User: The target is a SPOR domain-containing protein from Bacteroidota.

Target sequence: MEIYASYSSDSEYYTIQVGFGTYQRAENLKSQVDVDFPGWNSKIVFDSPTYRVHVGKFKTKLEAERRFIEVRQKYPASLLLRPEKSLR

Starting minibinder: DGDEEVVEELLEEAARFLADLLSDLAEEVRNNPYSEDELYDLENEAYEEAWKLFQRLLREAGEDDELFERFESEMIGFMAALARIVDAAIAAKR

Predicted starting complex, target first:
């Protein structure tokens, strides 16, 4: 079981935060996300003191927004994350 | 002991702050013709403000699992309410 050590060096992608919590809750949530969205890339991101669960990797805002509508139907508290502004 | 009183005060302050964020966003959206893109940006901004508070509260909770869960529950409820404001505004434009 691996948690990606992450600072966001891939800030050119949109992604969707599905939820957050303790390490165990994030793992449980990621497992459910993989069932609900098979074939989508999901990962756990550490943001002290919590772990966030992200799904999807989208190059354009339009694609990200369309996919986000799908995710929000299953996970109402999800959030569309914009690419991090580099070097600010 | 005194820790329980401090925790309840902290929860009340957090709930008030989160409610104010939601109220402010709802008014902003009602008063301004934001695009879908701008509405998602506003959602992110409100989230970022709430997230800073949430992370501070989780540090205050320390190893108190029940308190941690209470703060998480508040943040989850906030995220759902935030989403409803944004989604309703987007639906009204379609």
């Amino acid at each position: 079981m691996e948690i990606y050590a992450s600072y966001s060096s891939d800030s050119e992608y949109y992604t969707i935060q599905v939820g957050f919590g303790t390490y165990q809750r994030a793992e449980n949530l990621k497992s459910q996300v993989d069932v609900d969205f098979p074939g989508w890339n999901s990962k756990i991101v550490f943001d002290s003191p919590t772990y966030r669960v992200h799904v999807g990797k989208f190059k354009t805002k339009l694609e990200a927004e369309r996919r986000f509508i799908e995710v929000r139907q299953k996970y109402p508290a999800s959030l569309l994350l914009r690419p991090e502004k580099s070097l600010r | 002991d005194g820790d329980e009183e401090v925790v309840e005060e902290l929860l009340e302050e957090a709930a008030r702050f989160l409610a104010d964020l939601l109220s402010d966003l709802a008014e902003e959206v009602r008063n301004n013709p934001y695009s879908e893109d701008e509405l998602y940006d506003l959602e992110n901004e409100a989230y970022e403000e709430a997230w800073k508070l949430f992370q501070r509260l989780l540090r205050e909770a320390g190893e108190d699992d029940e308190l941690f869960e209470r703060f998480e529950s508040e943040m989850i409820g906030f995220m759902a309410a935030l989403a409803r404001i944004v989604d309703a505004a987007i639906a009204a434009k379609r």

All structures and outcomes here come from computational predictions assessed at the binding interface, not from measurements.

What does the binder substitution I76F do in the first trial?

Expert: The modelled interface is essentially unchanged. Ile76, on the binder's third helix, rests against the target's Phe20, whereas phenylalanine meets the target's Ala77 instead. One hydrophobic contact appears to be traded for another, and the starting design remains the template, the best design so far on which each trial builds.

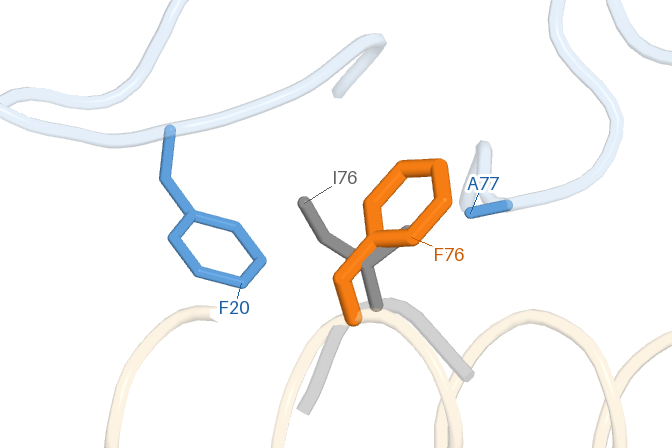
I76F beside target Phe20 and Ala77, with the old side chain in gray, the new one in orange and target residues in blue. In every panel, a dashed line is a polar contact in that particular model; the text counts only contacts that most of the models share.

User: What about R94D, at the binder's C-terminus?

Expert: It makes no real difference to the modelled interface and is not kept. Arg94 lies in a loop and only grazes the target's Ile69, and aspartate finds no lasting partner. Reversing the charge probably matters little at such a peripheral position.

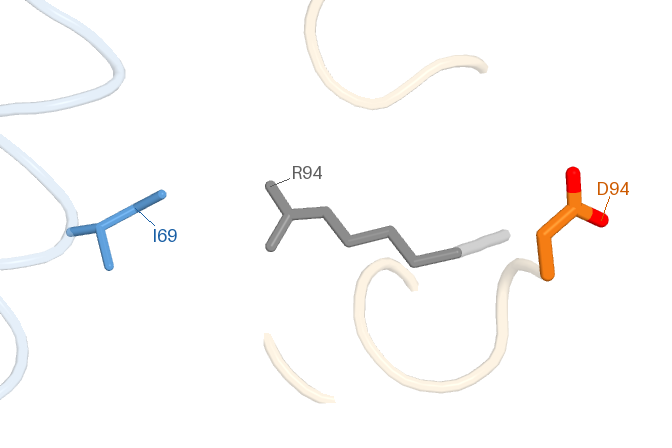
R94D near target Ile69.

User: How does E69Q fare?

Expert: The modelled interface holds steady, so the template stays. Glu69, on the binder's third helix, lies against the target's Arg25 and forms a salt bridge with it, while neutral glutamine keeps no stable contact. That charge pair seems dispensable, perhaps because the binder's Glu72 also pairs with Arg25.

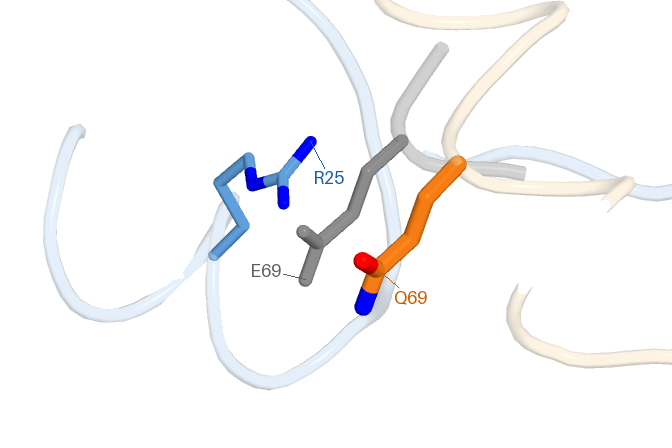
E69Q with target Arg25.

User: And D87Y, further along that helix?

Expert: The modelled interface deteriorates sharply, and Asp87 is retained. This binder aspartate sits against the target's Arg72 in a salt bridge. Tyrosine removes the charge and adds a bulky ring, either of which could be responsible. The binder can no longer be placed reliably, so its new contacts cannot be described.

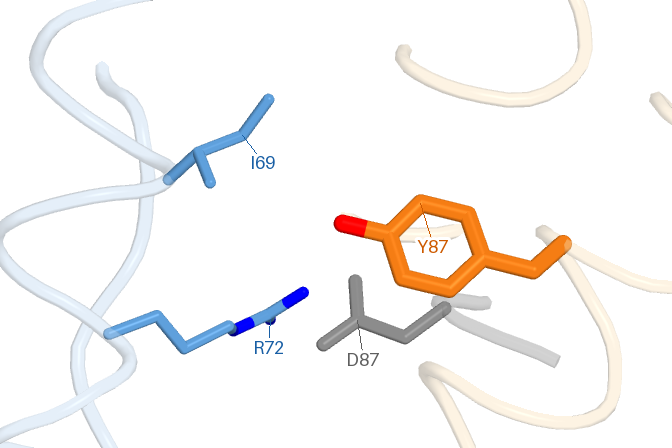
D87Y with target Ile69 and Arg72.

User: What happens with Q55T?

Expert: The modelled interface comes out about level, and the substitution is not adopted. Gln55, on the binder's second helix, hydrogen-bonds to the target's Asp47 side chain and the backbone of Asp47 and Ser48, and leans on Pro49. The shorter threonine merely brushes Pro49.

Elsewhere, binder Trp51 and Arg59 lose hydrogen bonds, but Trp51 gains contact with target Thr50, and binder Asp37 pairs with target Arg82. Such gains may offset the losses.

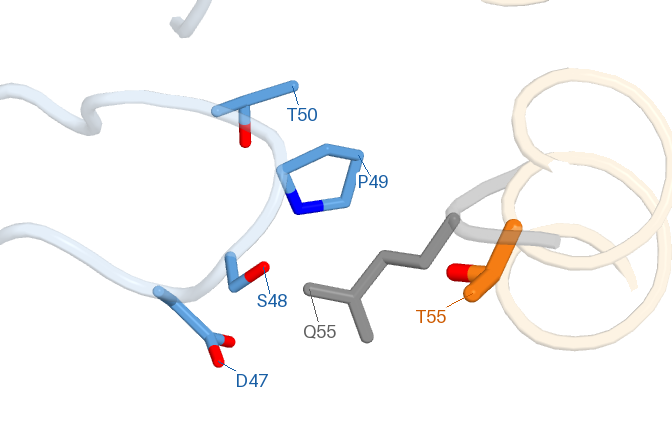
Q55T with target Asp47, Ser48, Pro49 and Thr50.

User: What does D37V do?

Expert: It makes the modelled interface deteriorate, so the template is unchanged. Asp37, on the binder's second helix, forms a salt bridge with the target's Lys61 but also sits near the like charge of target Glu65. Valine rests against Glu65 and gives up Lys61, while binder Ala83 loses contact with target Arg72. Relieving the repulsion apparently does not make up for placing a nonpolar group between charged residues.

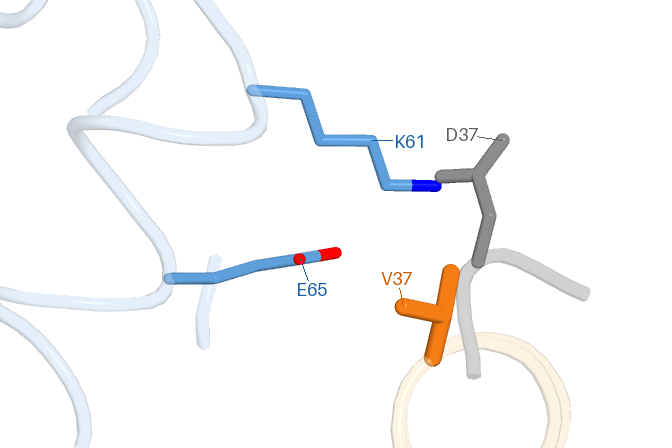
D37V with target Lys61 and Glu65.

User: How does the R59L trial turn out?

Expert: The modelled interface deteriorates, and Arg59 stays. From the binder's second helix, this arginine hydrogen-bonds to the backbone of target Ser48 and lies against Pro49. Leucine's side chain cannot donate that bond and makes no consistent contact. Binder Trp51 and Gln55 also lose their hydrogen bonds to target Asp47, so the cost may come from loosening a wider polar network, despite some new packing elsewhere.

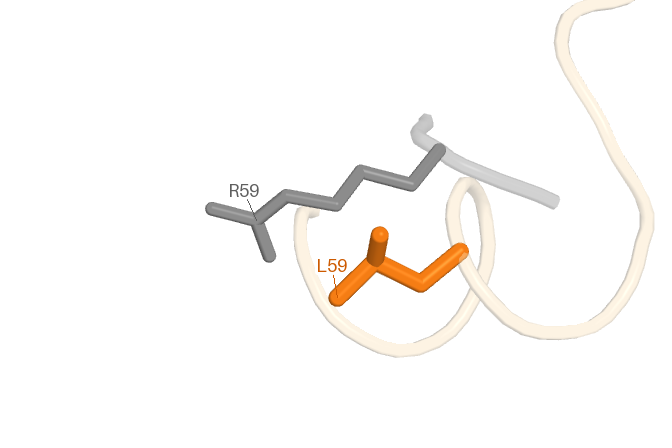
R59L, with the old binder laid onto the new pose and no target residue close enough to be drawn.

User: What comes of N44D?

Expert: Here the modelled interface deteriorates, and the substitution is dropped. Asn44, on the binder's second helix, hydrogen-bonds to the backbone of target Leu80. Aspartate is similar in shape but lacks the amide's donor group, and it forms a salt bridge with target Lys85 instead. Binder Gln55 also loses its bond to the backbone of target Asp47. The new charge pair seems a poor exchange for those backbone bonds.

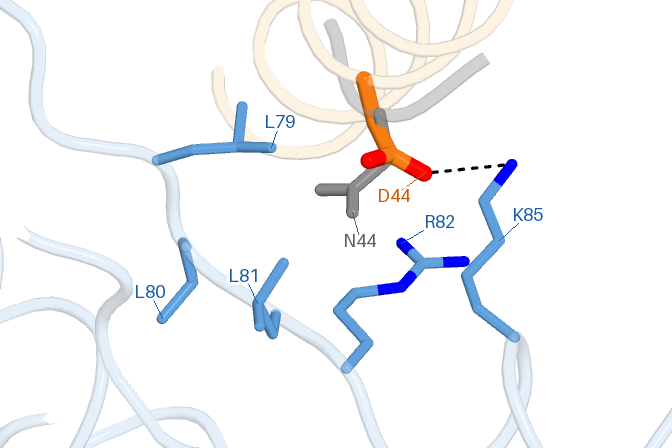
N44D with target Leu79, Leu80, Leu81, Arg82 and Lys85.

User: Back at binder position 87, what about D87M?

Expert: The modelled interface deteriorates, though less than with tyrosine, and the template keeps Asp87. Methionine only skims the target's Arg72, with no salt bridge, and binder Tyr47 loses its hydrogen bond to target Arg52. Both uncharged replacements do worse, which suggests that the negative charge matters. Flexible methionine may simply be easier to accommodate than a ring.

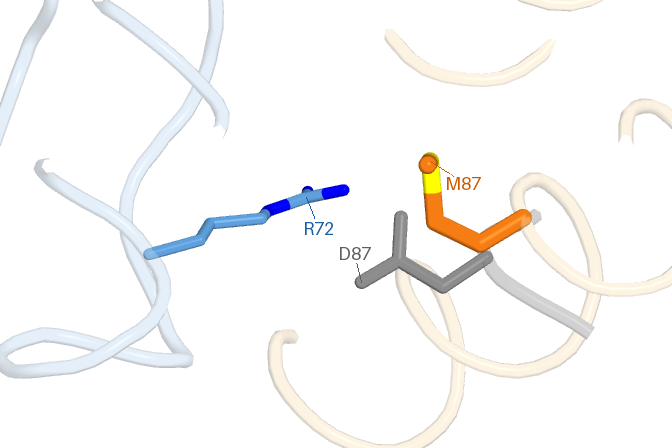
D87M beside target Arg72.

User: What is the effect of D41Q?

Expert: A large deterioration of the modelled interface follows, so Asp41 is kept. It sits on the binder's second helix, pressed against the target's Arg82 in a salt bridge. With the longer, neutral glutamine, the prediction gives no trustworthy arrangement of the complex. Losing an acid beside a positively charged part of the target is a plausible cause.

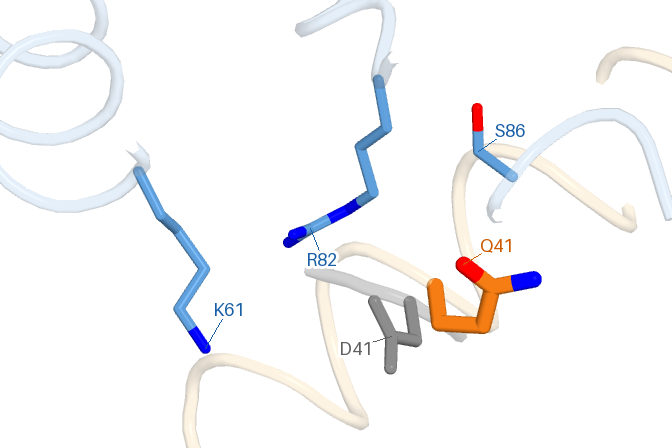
D41Q with target Lys61, Arg82 and Ser86.

User: And I76Q?

Expert: The modelled interface improves, and this design becomes the template. Like isoleucine, binder Gln76 lies against the target's Phe20, but its amide also hydrogen-bonds to that residue's backbone. This appears to outweigh losses elsewhere, including the bond from binder Arg59 to target Ser48. Phenylalanine, whose side chain cannot make such a bond, brought no gain here, which fits that reading.

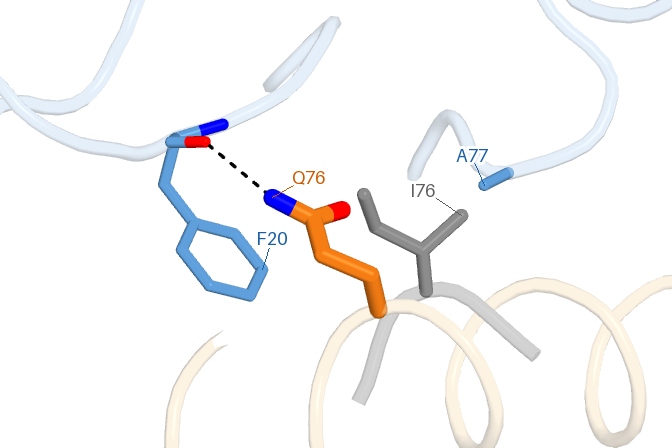
I76Q with target Phe20 and Ala77.

User: On the template carrying Gln76, what does E43L do?

Expert: The modelled interface deteriorates severely, and leucine is not kept. Glu43, on the binder's second helix, forms a salt bridge with the target's Arg72 while resting on target Leu79. Leucine could in principle supply the nonpolar contact, but not the charge, and the binder's placement becomes too uncertain to read.

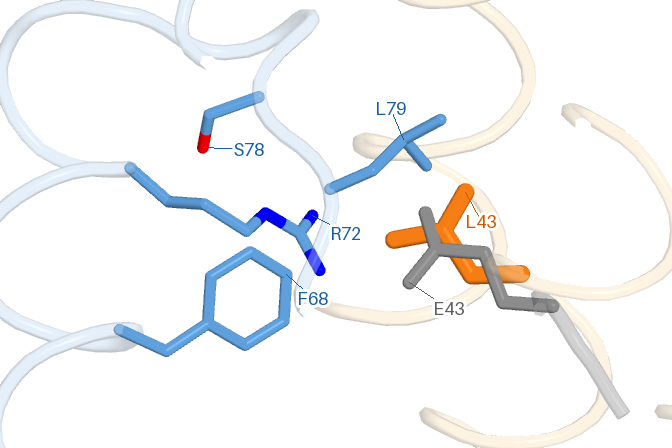
E43L with target Phe68, Arg72, Ser78 and Leu79.

User: What about a smaller residue there, with E43A?

Expert: Again the modelled interface deteriorates greatly, leaving the template as it is. Alanine has neither the charge to pair with target Arg72 nor much reach toward Leu79, and no dependable complex is predicted. Since so small a residue also does badly, crowding alone is unlikely to explain the leucine result.

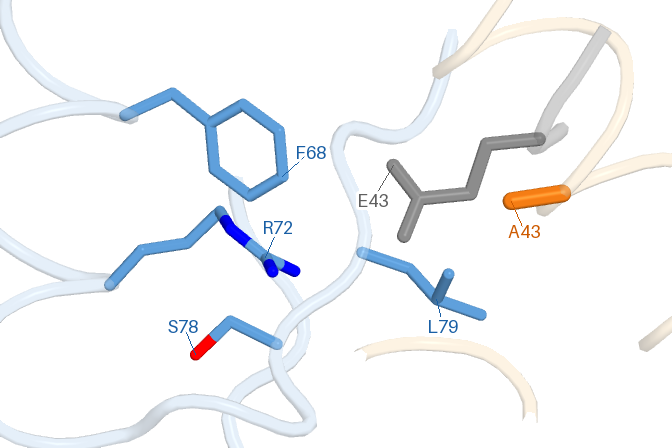
E43A with target Phe68, Arg72, Ser78 and Leu79.

User: And E43V?

Expert: With valine too, the modelled interface deteriorates steeply, and Glu43 stays. This short, branched side chain leaves the binder without a credible position on the target. Nonpolar residues of three sizes share the outcome, pointing to the lost salt bridge with target Arg72 as the likely cause, although no polar replacement is tested.

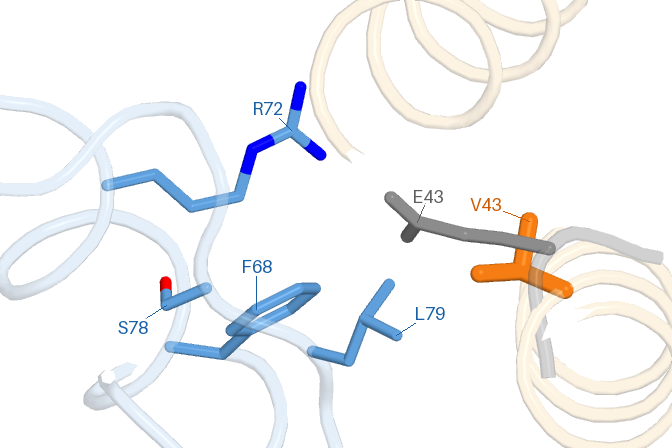
E43V with target Phe68, Arg72, Ser78 and Leu79.

User: How does F68Y compare with the template?

Expert: The modelled interface is much the same, so tyrosine is not carried forward. In the template, Phe68 on the binder's third helix contacts the target's Thr22 and Pro49. Tyrosine makes only glancing contact with target Gly21, Pro49 and Thr50, and binder Glu72 loses its contact with Gly21. The added hydroxyl seems tolerated but finds no hydrogen-bond partner on the target.

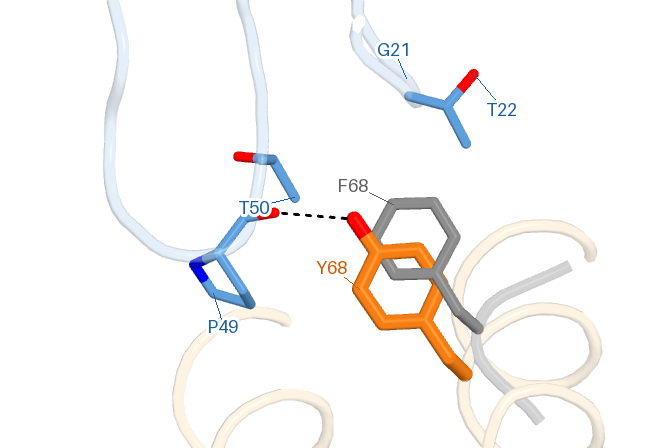
F68Y with target Gly21, Thr22, Pro49 and Thr50.

User: What happens with E72A?

Expert: There is little change in the modelled interface, and the template keeps Glu72. This residue on the binder's third helix touches target Gly21 and forms a salt bridge with Arg25, whereas alanine just brushes target Phe20. Binder Glu69, which is not paired with Arg25 in the current template, takes up that salt bridge. Together with E69Q, this suggests that the two glutamates can cover for each other.

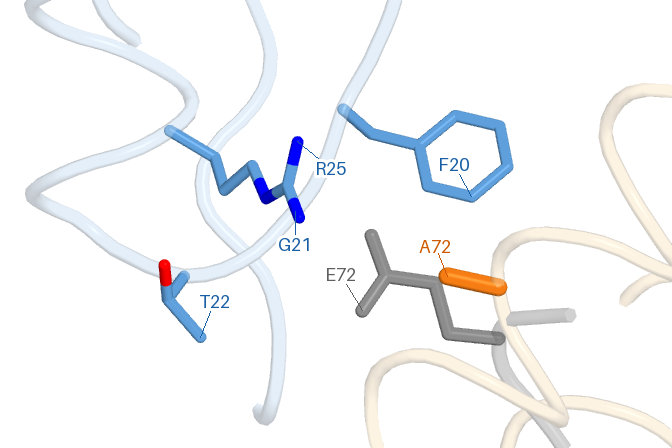
E72A with target Phe20, Gly21, Thr22 and Arg25.

User: What does D37S do?

Expert: It improves the modelled interface, and Ser37 joins Gln76 in the template. Binder Asp37 pairs with the target's Lys61 at the price of sitting near negatively charged Glu65. Neutral serine hydrogen-bonds to both, although binder Asp41 loses its salt bridge with target Arg82. Valine also removed the charge yet did worse, so the benefit probably lies in easing repulsion while keeping polar contacts.

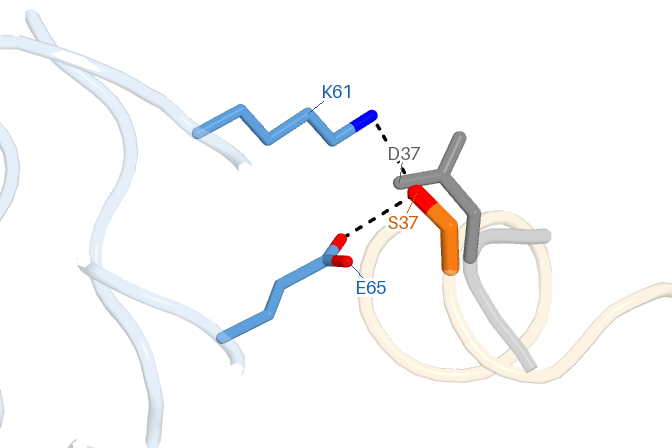
D37S with target Lys61 and Glu65.

User: Which design is best overall?

Expert: It is the one carrying I76Q and D37S. Its modelled interface is greatly improved over the start and is predicted with confidence.

Final sequence: DGDEEVVEELLEEAARFLADLLSDLAEEVRNNPYSESELYDLENEAYEEAWKLFQRLLREAGEDDELFERFESEMQGFMAALARIVDAAIAAKR

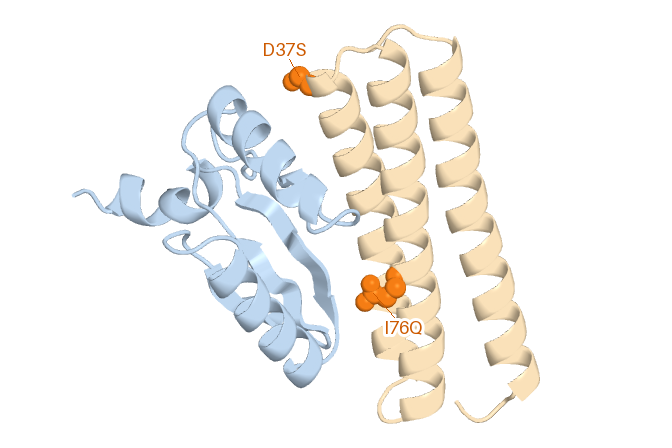
The final complex, with the target in pale blue, the binder in pale orange and the changed side chains, Ser37 and Gln76, as orange spheres.

User: What does this target want from a binder?

Expert: The predictions favor acidic side chains at particular sites facing its basic residues. Binder Glu43 and Asp87 both pair with target Arg72, and binder Asp41 pairs with target Arg82 at the start and Lys61 in the final design. Every uncharged replacement tried at these positions makes the modelled interface deteriorate. Near target Arg25 there is more freedom, as either binder Glu69 or Glu72 can be replaced singly.

They also favor hydrogen-bonding side chains: a small, neutral serine at binder position 37, between the target's opposite charges, and Asn44, Arg59 and Gln76 reaching the target backbone at Leu80, Ser48 and Phe20, respectively.

In the final model, binder Trp51, Phe54, Met75 and Met79 gather around target Phe20, while binder Tyr40 meets target Phe68 and binder Tyr47 covers target Leu79 and Leu81. These contacts suggest keeping large aromatic or nonpolar side chains there, though no trial tests them. The substitutions tried at binder positions 55, 68 and 94 make little difference.

The predictions argue against nonpolar residues at binder positions 37, 43, 59 and 87, against neutralizing Asp41, and against trading Asn44's backbone hydrogen bond for a charge pair.